User: What surface does this minibinder cover on its target, ribosomal-protein-alanine N-acetyltransferase from Urinicoccus?
Target: MEKSYEYVDQFDDFFLKDLDQYDDLKIYRFKDFDLQRVREFLRFNQEAFGQDAIDKFATIFQIYYGNIFLLKERRQDAKIVGIANFSRAWDESKLAYLSDYAIAEEARGQSIGKEFLGIVLEDVKNQGFQRVQLTVDPDNDPAVALYESLGFKKDKFVEKLYGPGEDRYIMDLDLDQLKRD
Starting binder: SNLTLPIRLRRHRRDLSRAMRELHRLSRQGGEPYAVLDEVAAGIEDPVVQEYFREVARRFIADPDKMEQLLDHLD

Predicted starting complex, target first:
């Protein structure tokens, strides 16, 4: 028996959807807290965010309530090339927070990010959420443009939200206004 | 000024990391897990984050295999 195939089969139980024009890319959704999913989150988060990544000690609190969506470039032994991590707001039952969104560098530049996030947001809407909130570096023009193209609006600018040099836009999406062009 | 919980969690990630690291260390040294929880949680600056830490950490204390796997073996 091939252990890697059994591992890929475990992802198959969480399969959500193919990415349309990218037949070799699949989206997987994980709802429950699981060590394997934590491991993948930490690995990708560290690669994507470096010093801003949430470490293993804080990870529990960020992902205990929420969904993690993973994008894989290829089947069997395929590297994770995208992540979307959502947390549920404690006192706002219809609000989801997008805490981490990243596409690996080798997958960028082909509208993959917009399509992946669009499909993910539609799934969040189908789960019964009404709003999505995120924060983004105001100087990250590509990310801001991506979020606006999906219907996010700038709500606030907050200086030093996460510490010195960490100014952020807080952006909000009404999921009834999600744009899927 | 009323930030949602998920934003507060990222804003206070270092408090959460320190508190969880201390909970783990003191519990391994033989401390009573729930008494240790109260001690380390008191150091979290944001009271909303502190309350959430207490709620989630209690569930993790009740699942020590998961705590060990995450904190001792995941690097």
């Amino acid at each position: 028996m091939e252990k890697s195939y059994e591992y890929v089969d475990q992802f198959d139980d969480f399969f959500l959807k193919d990415l349309d024009q990218y037949d070799d890319l699949k989206i997987y959704r994980f709802k429950d807290f699981d060590l394997q999913r934590v491991r993948e989150f930490l690995r990708f988060n560290q690669e994507a965010f470096g010093q801003d990544a949430i470490d293993k000690f804080a990870t529990i609190f960020q992902i205990y309530y929420g969904n993690i969506f993973l994008l894989k470039e290829r089947r069997q032994d395929a590297k994770i090339v995208g992540i979307a991590n959502f947390s549920r707001a404690w006192d706002e039952s219809k609000l989801a927070y997008l805490s981490d969104y990243a596409i690996a560098e080798e997958a960028r530049g082909q509208s993959i990010g917009k399509e992946f996030l669009g499909i993910v947001l539609e799934d969040v809407k189908n789960q019964g959420f009404q709003r999505v909130q995120l924060t983004v570096d105001p100087d990250n023009d590509p990310a801001v443009a991506l979020y606006e193209s999906l219907g996010f609006k700038k709500d606030k600018f907050v200086e030093k939200l996460y510490g010195p040099g960490e100014d952020r836009y807080i952006m909000d999406l009404d999921l009834d206004q999600l744009k899927r062009d | 000024s009323n930030l949602t919980l998920p934003i507060r969690l990222r804003r206070h990630r270092r408090d959460l990391s320190r508190a969880m690291r201390e909970l783990h260390r003191l519990s391994r040294q033989g401390g009573e897990p729930y008494a240790v929880l109260d001690e380390v949680a008191a150091g979290i600056e944001d009271p909303v984050v502190q309350e959430y830490f207490r709620e989630v950490a209690r569930r993790f204390i009740a699942d020590p295999d998961k705590m060990e796997q995450l904190l001792d073996h995941l690097d």

Reply: It covers a helical patch around target Phe57 and Phe61, neighbouring strands bearing Tyr97, and loops carrying Trp90 and Tyr162. All structures and outcomes here come from computational prediction, not measurement.

User: With that binder as the baseline, how does p.Leu5Phe look for binding?

Reply: Promising: predicted binding improves, and this mutant becomes the baseline. Both side chains rest against target Trp90, where a ring may fit better. Binder Arg13 also gains contact with target Ala58.

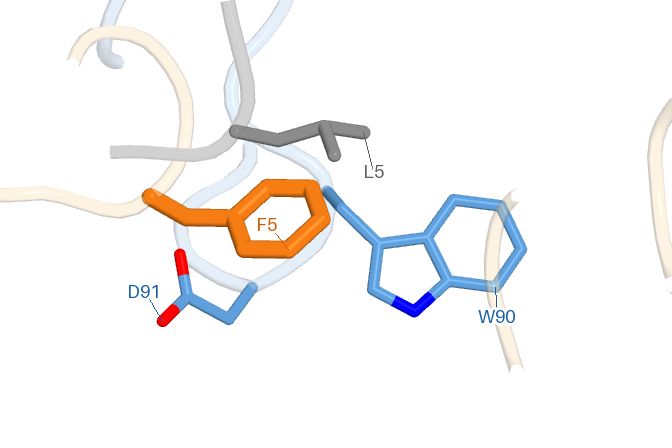
p.Leu5Phe near target Trp90 and Asp91, with the old side chain gray, the new one orange and target residues blue. Each close-up shows one of several predicted models, with close polar atoms joined by dashes; a bond that most other predictions lack is treated as absent in the text.

User: Would you expect p.Arg13Asp/p.Met20Ile/p.Tyr52Phe to help engage the target?

Reply: No, it should hinder engagement badly. The binder shifts. Its Asp13 loses arginine's salt bridge to target Asp100, and Ile20 keeps target Phe57 but loses Ile60 and Phe61. Binder Phe52 retains tyrosine's partners. Charge reversal and lost packing are both plausible causes.

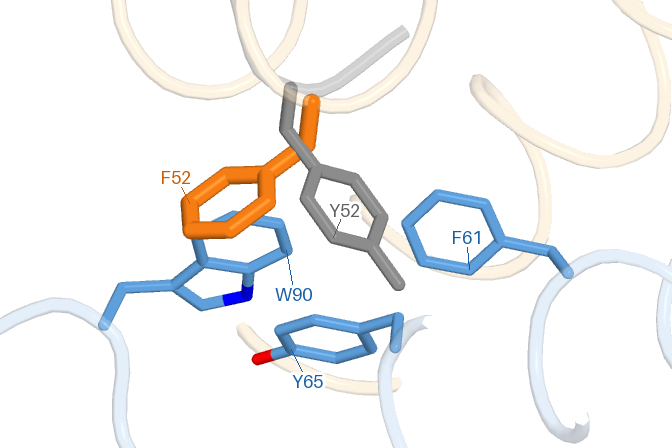
p.Tyr52Phe near target Phe61, Tyr65 and Trp90, with the old binder laid onto the new pose.

User: Say we engineered in p.Ile7Gln. Gain, loss, or no real change?

Reply: A predicted loss. In the binder's first helix, isoleucine packs against target Tyr97, Thr135, Leu161 and Ile170. Glutamine keeps only Ile170 and hydrogen-bonds to target Gln133, apparently a poor trade for nonpolar packing.

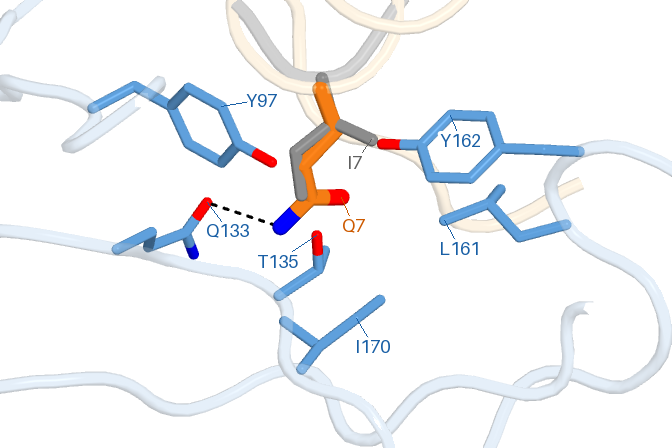
p.Ile7Gln among target Tyr97, Gln133, Thr135, Leu161 and Ile170.

User: True or false: p.Leu16Asp/p.Phe53Met/p.Lys66Glu would outperform the baseline.

Reply: False, it is predicted to underperform by far, with no reliable placement on the target. In the baseline, binder Leu16 and Phe53 meet target Phe61, and binder Lys66 meets target Phe33. Acids beside those rings may be costly, but no substitution is isolated.

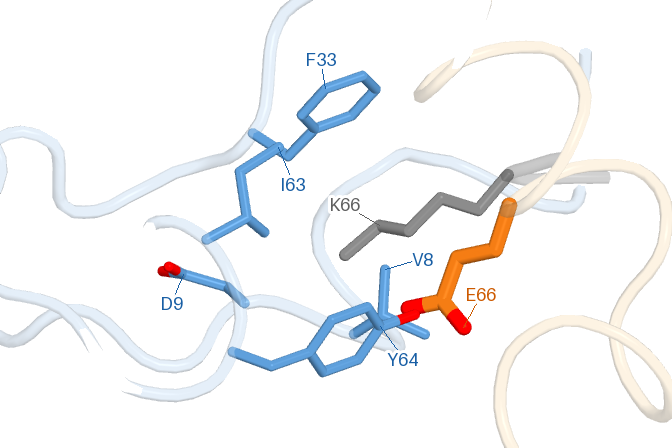
p.Lys66Glu near target Asp9, Phe33 and Tyr64, with the mutant laid onto the earlier pose.

User: Up, down, or flat: how does p.Leu74Met affect binding?

Reply: Flat in the prediction, so the baseline stays. In the binder's tail, methionine keeps leucine's contacts with target Leu35, Arg39 and Lys56, including the backbone hydrogen bond to Lys56. It adds target Val38 without evident benefit.

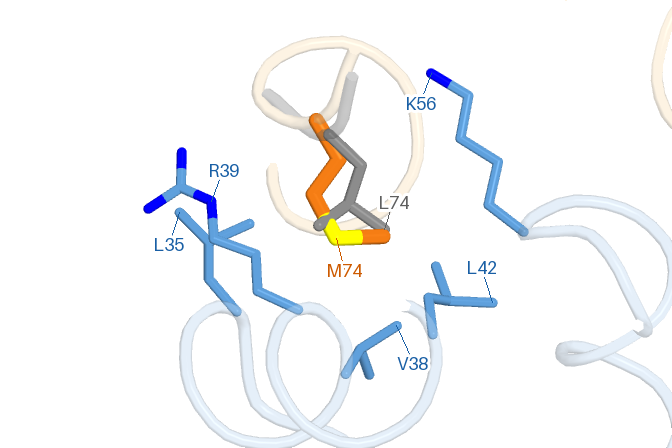
p.Leu74Met beside target Leu35, Val38, Arg39 and Lys56.

User: Is the interaction likely to be reinforced by p.Phe5Leu/p.Tyr52Gln/p.Leu74Met?

Reply: Yes, likely reinforced, and this becomes the baseline. The binder shifts: its restored Leu5 sits on target Ala89, Leu95 and Tyr97, and its Pro6 gains target Thr135, Leu161 and Tyr162. Binder Gln52 keeps target Tyr65 and Trp90 but leaves Phe61, while Met74 reaches target Phe33 and Phe57. The new seating may explain the gain, which belongs to the combination.

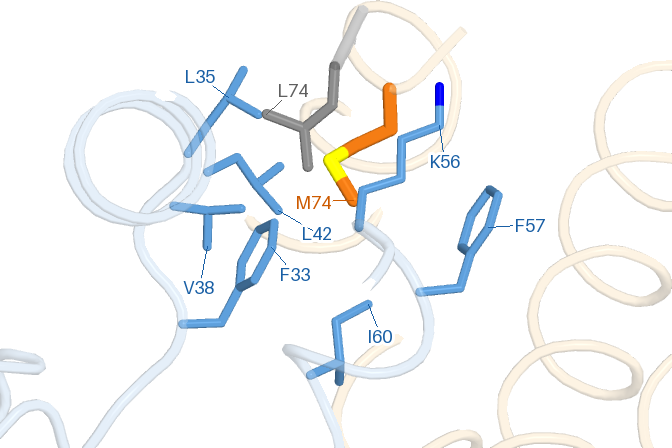
p.Leu74Met among target Phe33, Leu35, Lys56 and Phe57.

User: How does p.Glu51Arg look?

Reply: Unremarkable, with predicted binding unchanged, so it is not kept. Neither side chain at this third-helix position holds a steady target contact, probably why reversing the charge matters little.

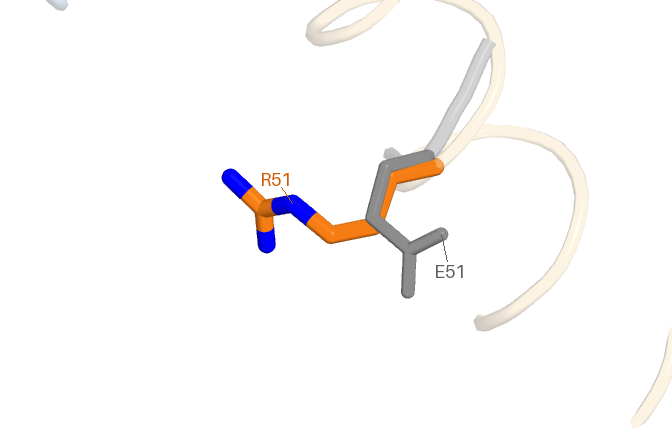
p.Glu51Arg, with no target residue close enough to draw.

User: Would you expect p.Arg10Lys to help?

Reply: No, modelled engagement seems unaffected, and arginine stays. Both lie against target Tyr162, so one long, positive side chain apparently serves as well as the other.

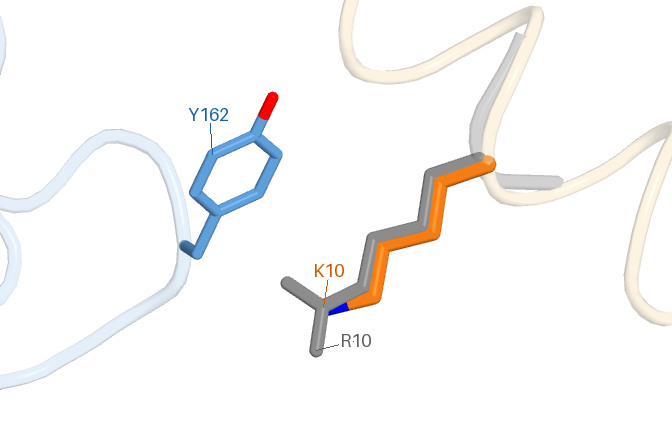
p.Arg10Lys beside target Tyr162.

User: Say we introduced p.Gln52Phe. Gain, loss, or no real change?

Reply: A large predicted loss. Phenylalanine adds target Phe61 to glutamine's partners, Tyr65 and Trp90, but the binder shifts. Its Leu5 leaves target Leu95, and its Pro6 leaves target Thr135 and Leu161. A ring here, like the original tyrosine, seems to favor the earlier seating of the first helix.

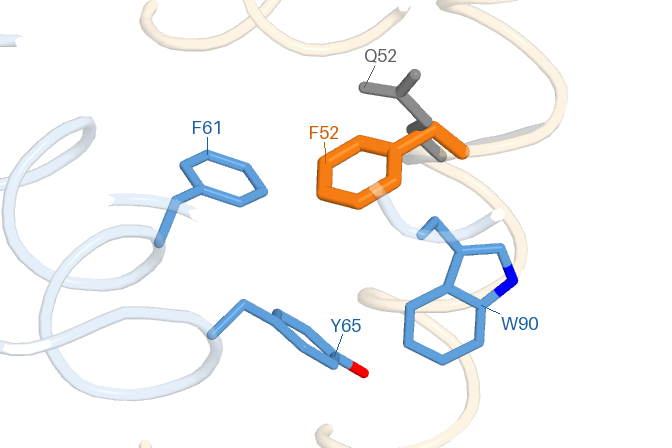
p.Gln52Phe near target Phe61, Tyr65 and Trp90, with the old binder laid onto the new pose.

User: True or false: p.Arg10Val/p.Phe53Ile/p.His73Gln would beat the baseline.

Reply: False, it is expected to fall far short, and no dependable pose emerges. In the baseline, binder Arg10 meets target Tyr162, Phe53 grazes target Phe61, and His73 touches target Leu35 with a backbone hydrogen bond to Arg39. Which change matters is unclear.

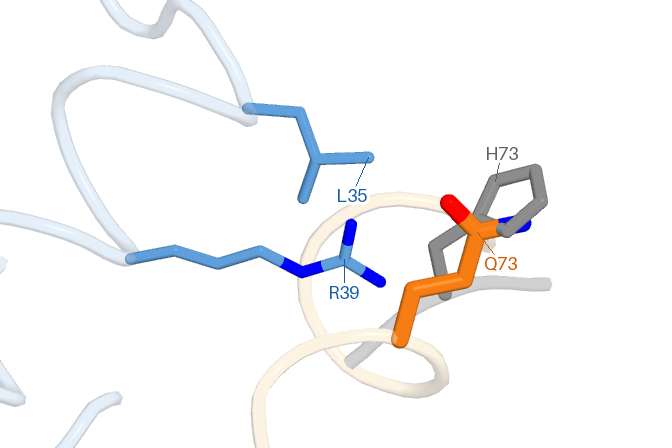
p.His73Gln near target Leu35 and Arg39.

User: Up, down, or flat for p.Leu16Thr/p.Arg59Ser/p.Gln69Leu?

Reply: Sharply down in the prediction. Binder Thr16 still touches target Phe61, and Ser59 trades packing on target Tyr64 for a hydrogen bond. Binder Leu69 gains target Val38 and Ile60 but loses glutamine's hydrogen bond to the backbone of target Leu35. Binder Lys66 also loses its salt bridge to target Asp32. These polar losses may contribute.

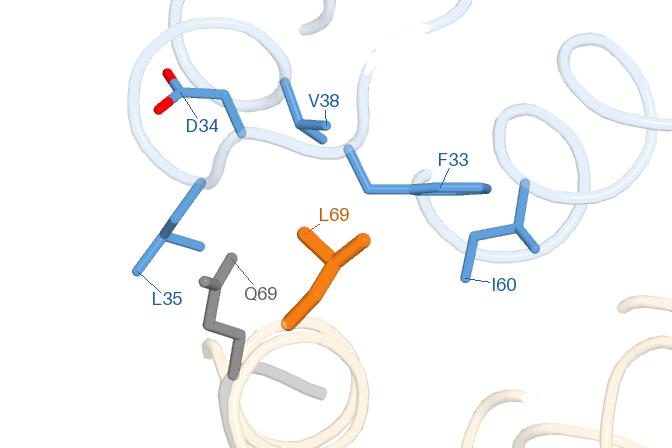
p.Gln69Leu among target Phe33, Leu35, Val38 and Ile60.

User: Is the interaction likely to be reinforced by p.His12Asn/p.Gln52Phe/p.Met74Leu?

Reply: No, likely undermined severely. Binder Asn12 loses histidine's hydrogen bond and packing with target Trp90, Phe52 trades that tryptophan for target Phe61, and Leu74 gives up target Phe33 and Phe57. The pose shifts again. Since p.Gln52Phe alone is very damaging in the model, it could suffice here.

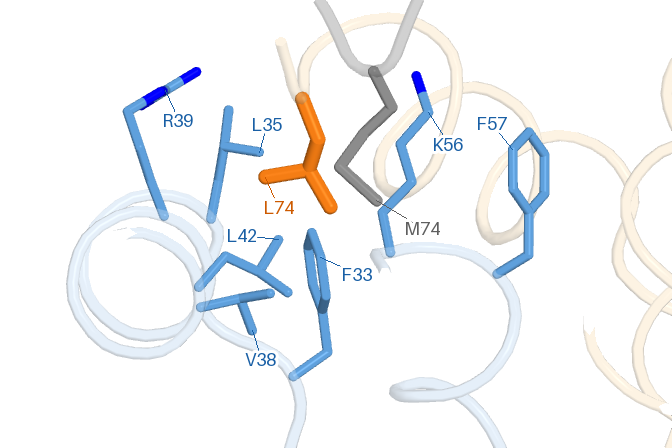
p.Met74Leu among target Phe33, Leu35, Arg39, Lys56 and Phe57.

User: How does p.Leu5Phe/p.Arg10Val/p.Phe60Tyr look?

Reply: Poor; predicted binding deteriorates greatly. Binder Phe5 keeps target Ala89 and Leu95 but loses Tyr97, and Val10 still meets target Tyr162. Binder Tyr60 adds target Tyr64 to its partners Phe33 and Ile60. These modest changes hardly explain the drop, though the earlier benefit of p.Leu5Phe may depend on the pose.

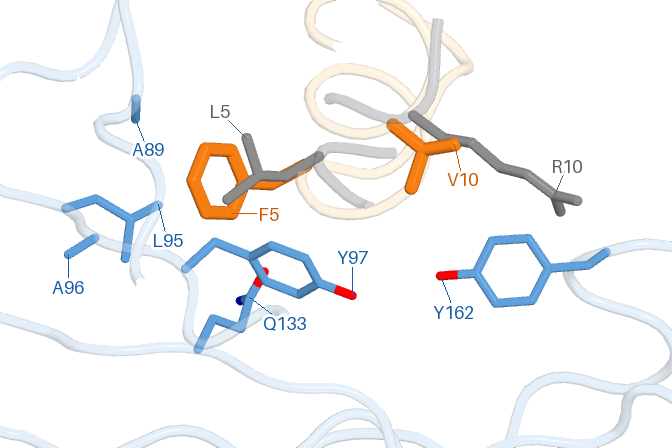
p.Leu5Phe/p.Arg10Val near target Ala89, Leu95, Tyr97 and Tyr162.

User: Would you expect p.Arg11Ala/p.His24Arg/p.Glu51Arg to help?

Reply: Yes, it is predicted to help, and it becomes the baseline. Binder position 11 has no steady contact either way, Arg24 lies on target Phe57 as histidine does, and Arg51 just brushes target Tyr65. Arginine might suit the face of Phe57, but the contacts do not settle the cause, and p.Glu51Arg alone is neutral.

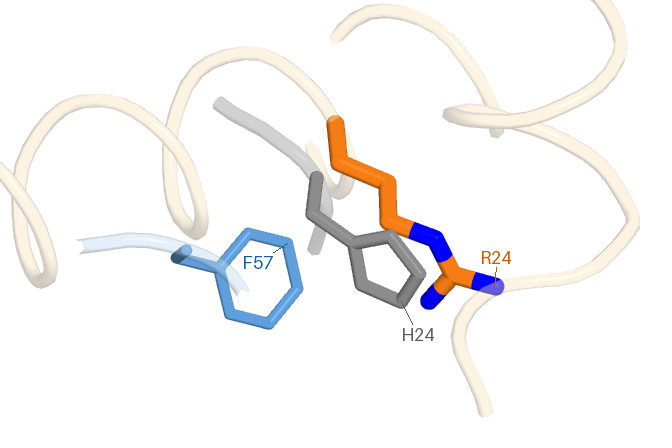
p.His24Arg beside target Phe57.

User: Say we engineered in p.Asn2Leu/p.Leu9Ile/p.Arg10Gly. Gain, loss, or no real change?

Reply: A heavy predicted loss. Binder Leu2 drops asparagine's faint contacts with the target's strands, Ile9 keeps target Ser87 and Tyr97 but loses Trp90, and Gly10 loses target Tyr162. Glycine may also loosen the helix, though the effects cannot be separated.

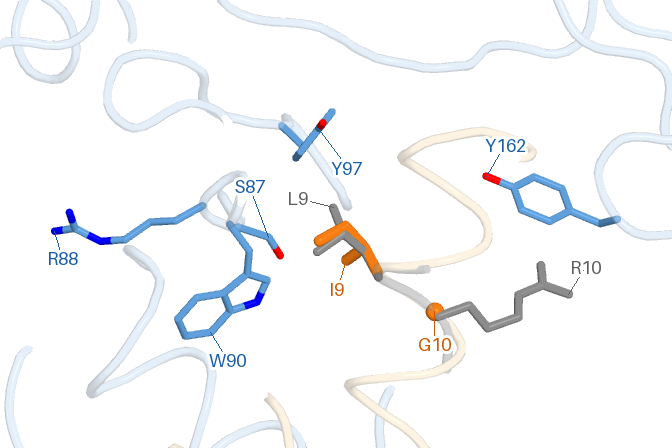
p.Leu9Ile/p.Arg10Gly near target Ser87, Trp90, Tyr97 and Tyr162.

User: Which design comes out best overall?

Reply: The one carrying p.Arg11Ala/p.His24Arg/p.Glu51Arg/p.Tyr52Gln/p.Leu74Met relative to the start. Its predicted binding is far better, and its interface is confidently modelled.
Final binder: SNLTLPIRLRAHRRDLSRAMRELRRLSRQGGEPYAVLDEVAAGIEDPVVQRQFREVARRFIADPDKMEQLLDHMD

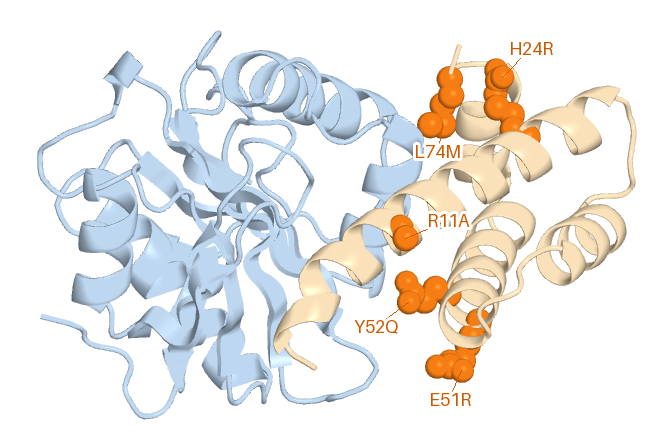
The whole final complex, with the target pale blue, the binder pale orange and side chains that differ from the start as orange spheres.

User: What does this target want from a binder?

Reply: The predictions favor nonpolar side chains at binder positions 5, 6, 7 and 9, covering target Tyr97, Trp90, Leu161 and Tyr162. Binder Leu16, Met20, Val56, Phe60 and Met74 supply hydrophobic cover for target Phe33, Phe57 and Phe61.

Around that packing, they favor glutamine at binder position 52 and arginine or lysine at 10. The best model also pairs binder Arg13 with target Asp100 and binder Lys66 with target Asp32, while binder Gln69 hydrogen-bonds to the target's backbone.

The clearest things to avoid are phenylalanine at binder position 52 and, at least in the earlier pose, glutamine at 7. Acids at 13, 16 or 66, and valine or glycine at 10, are suspect too, but appear only in combinations.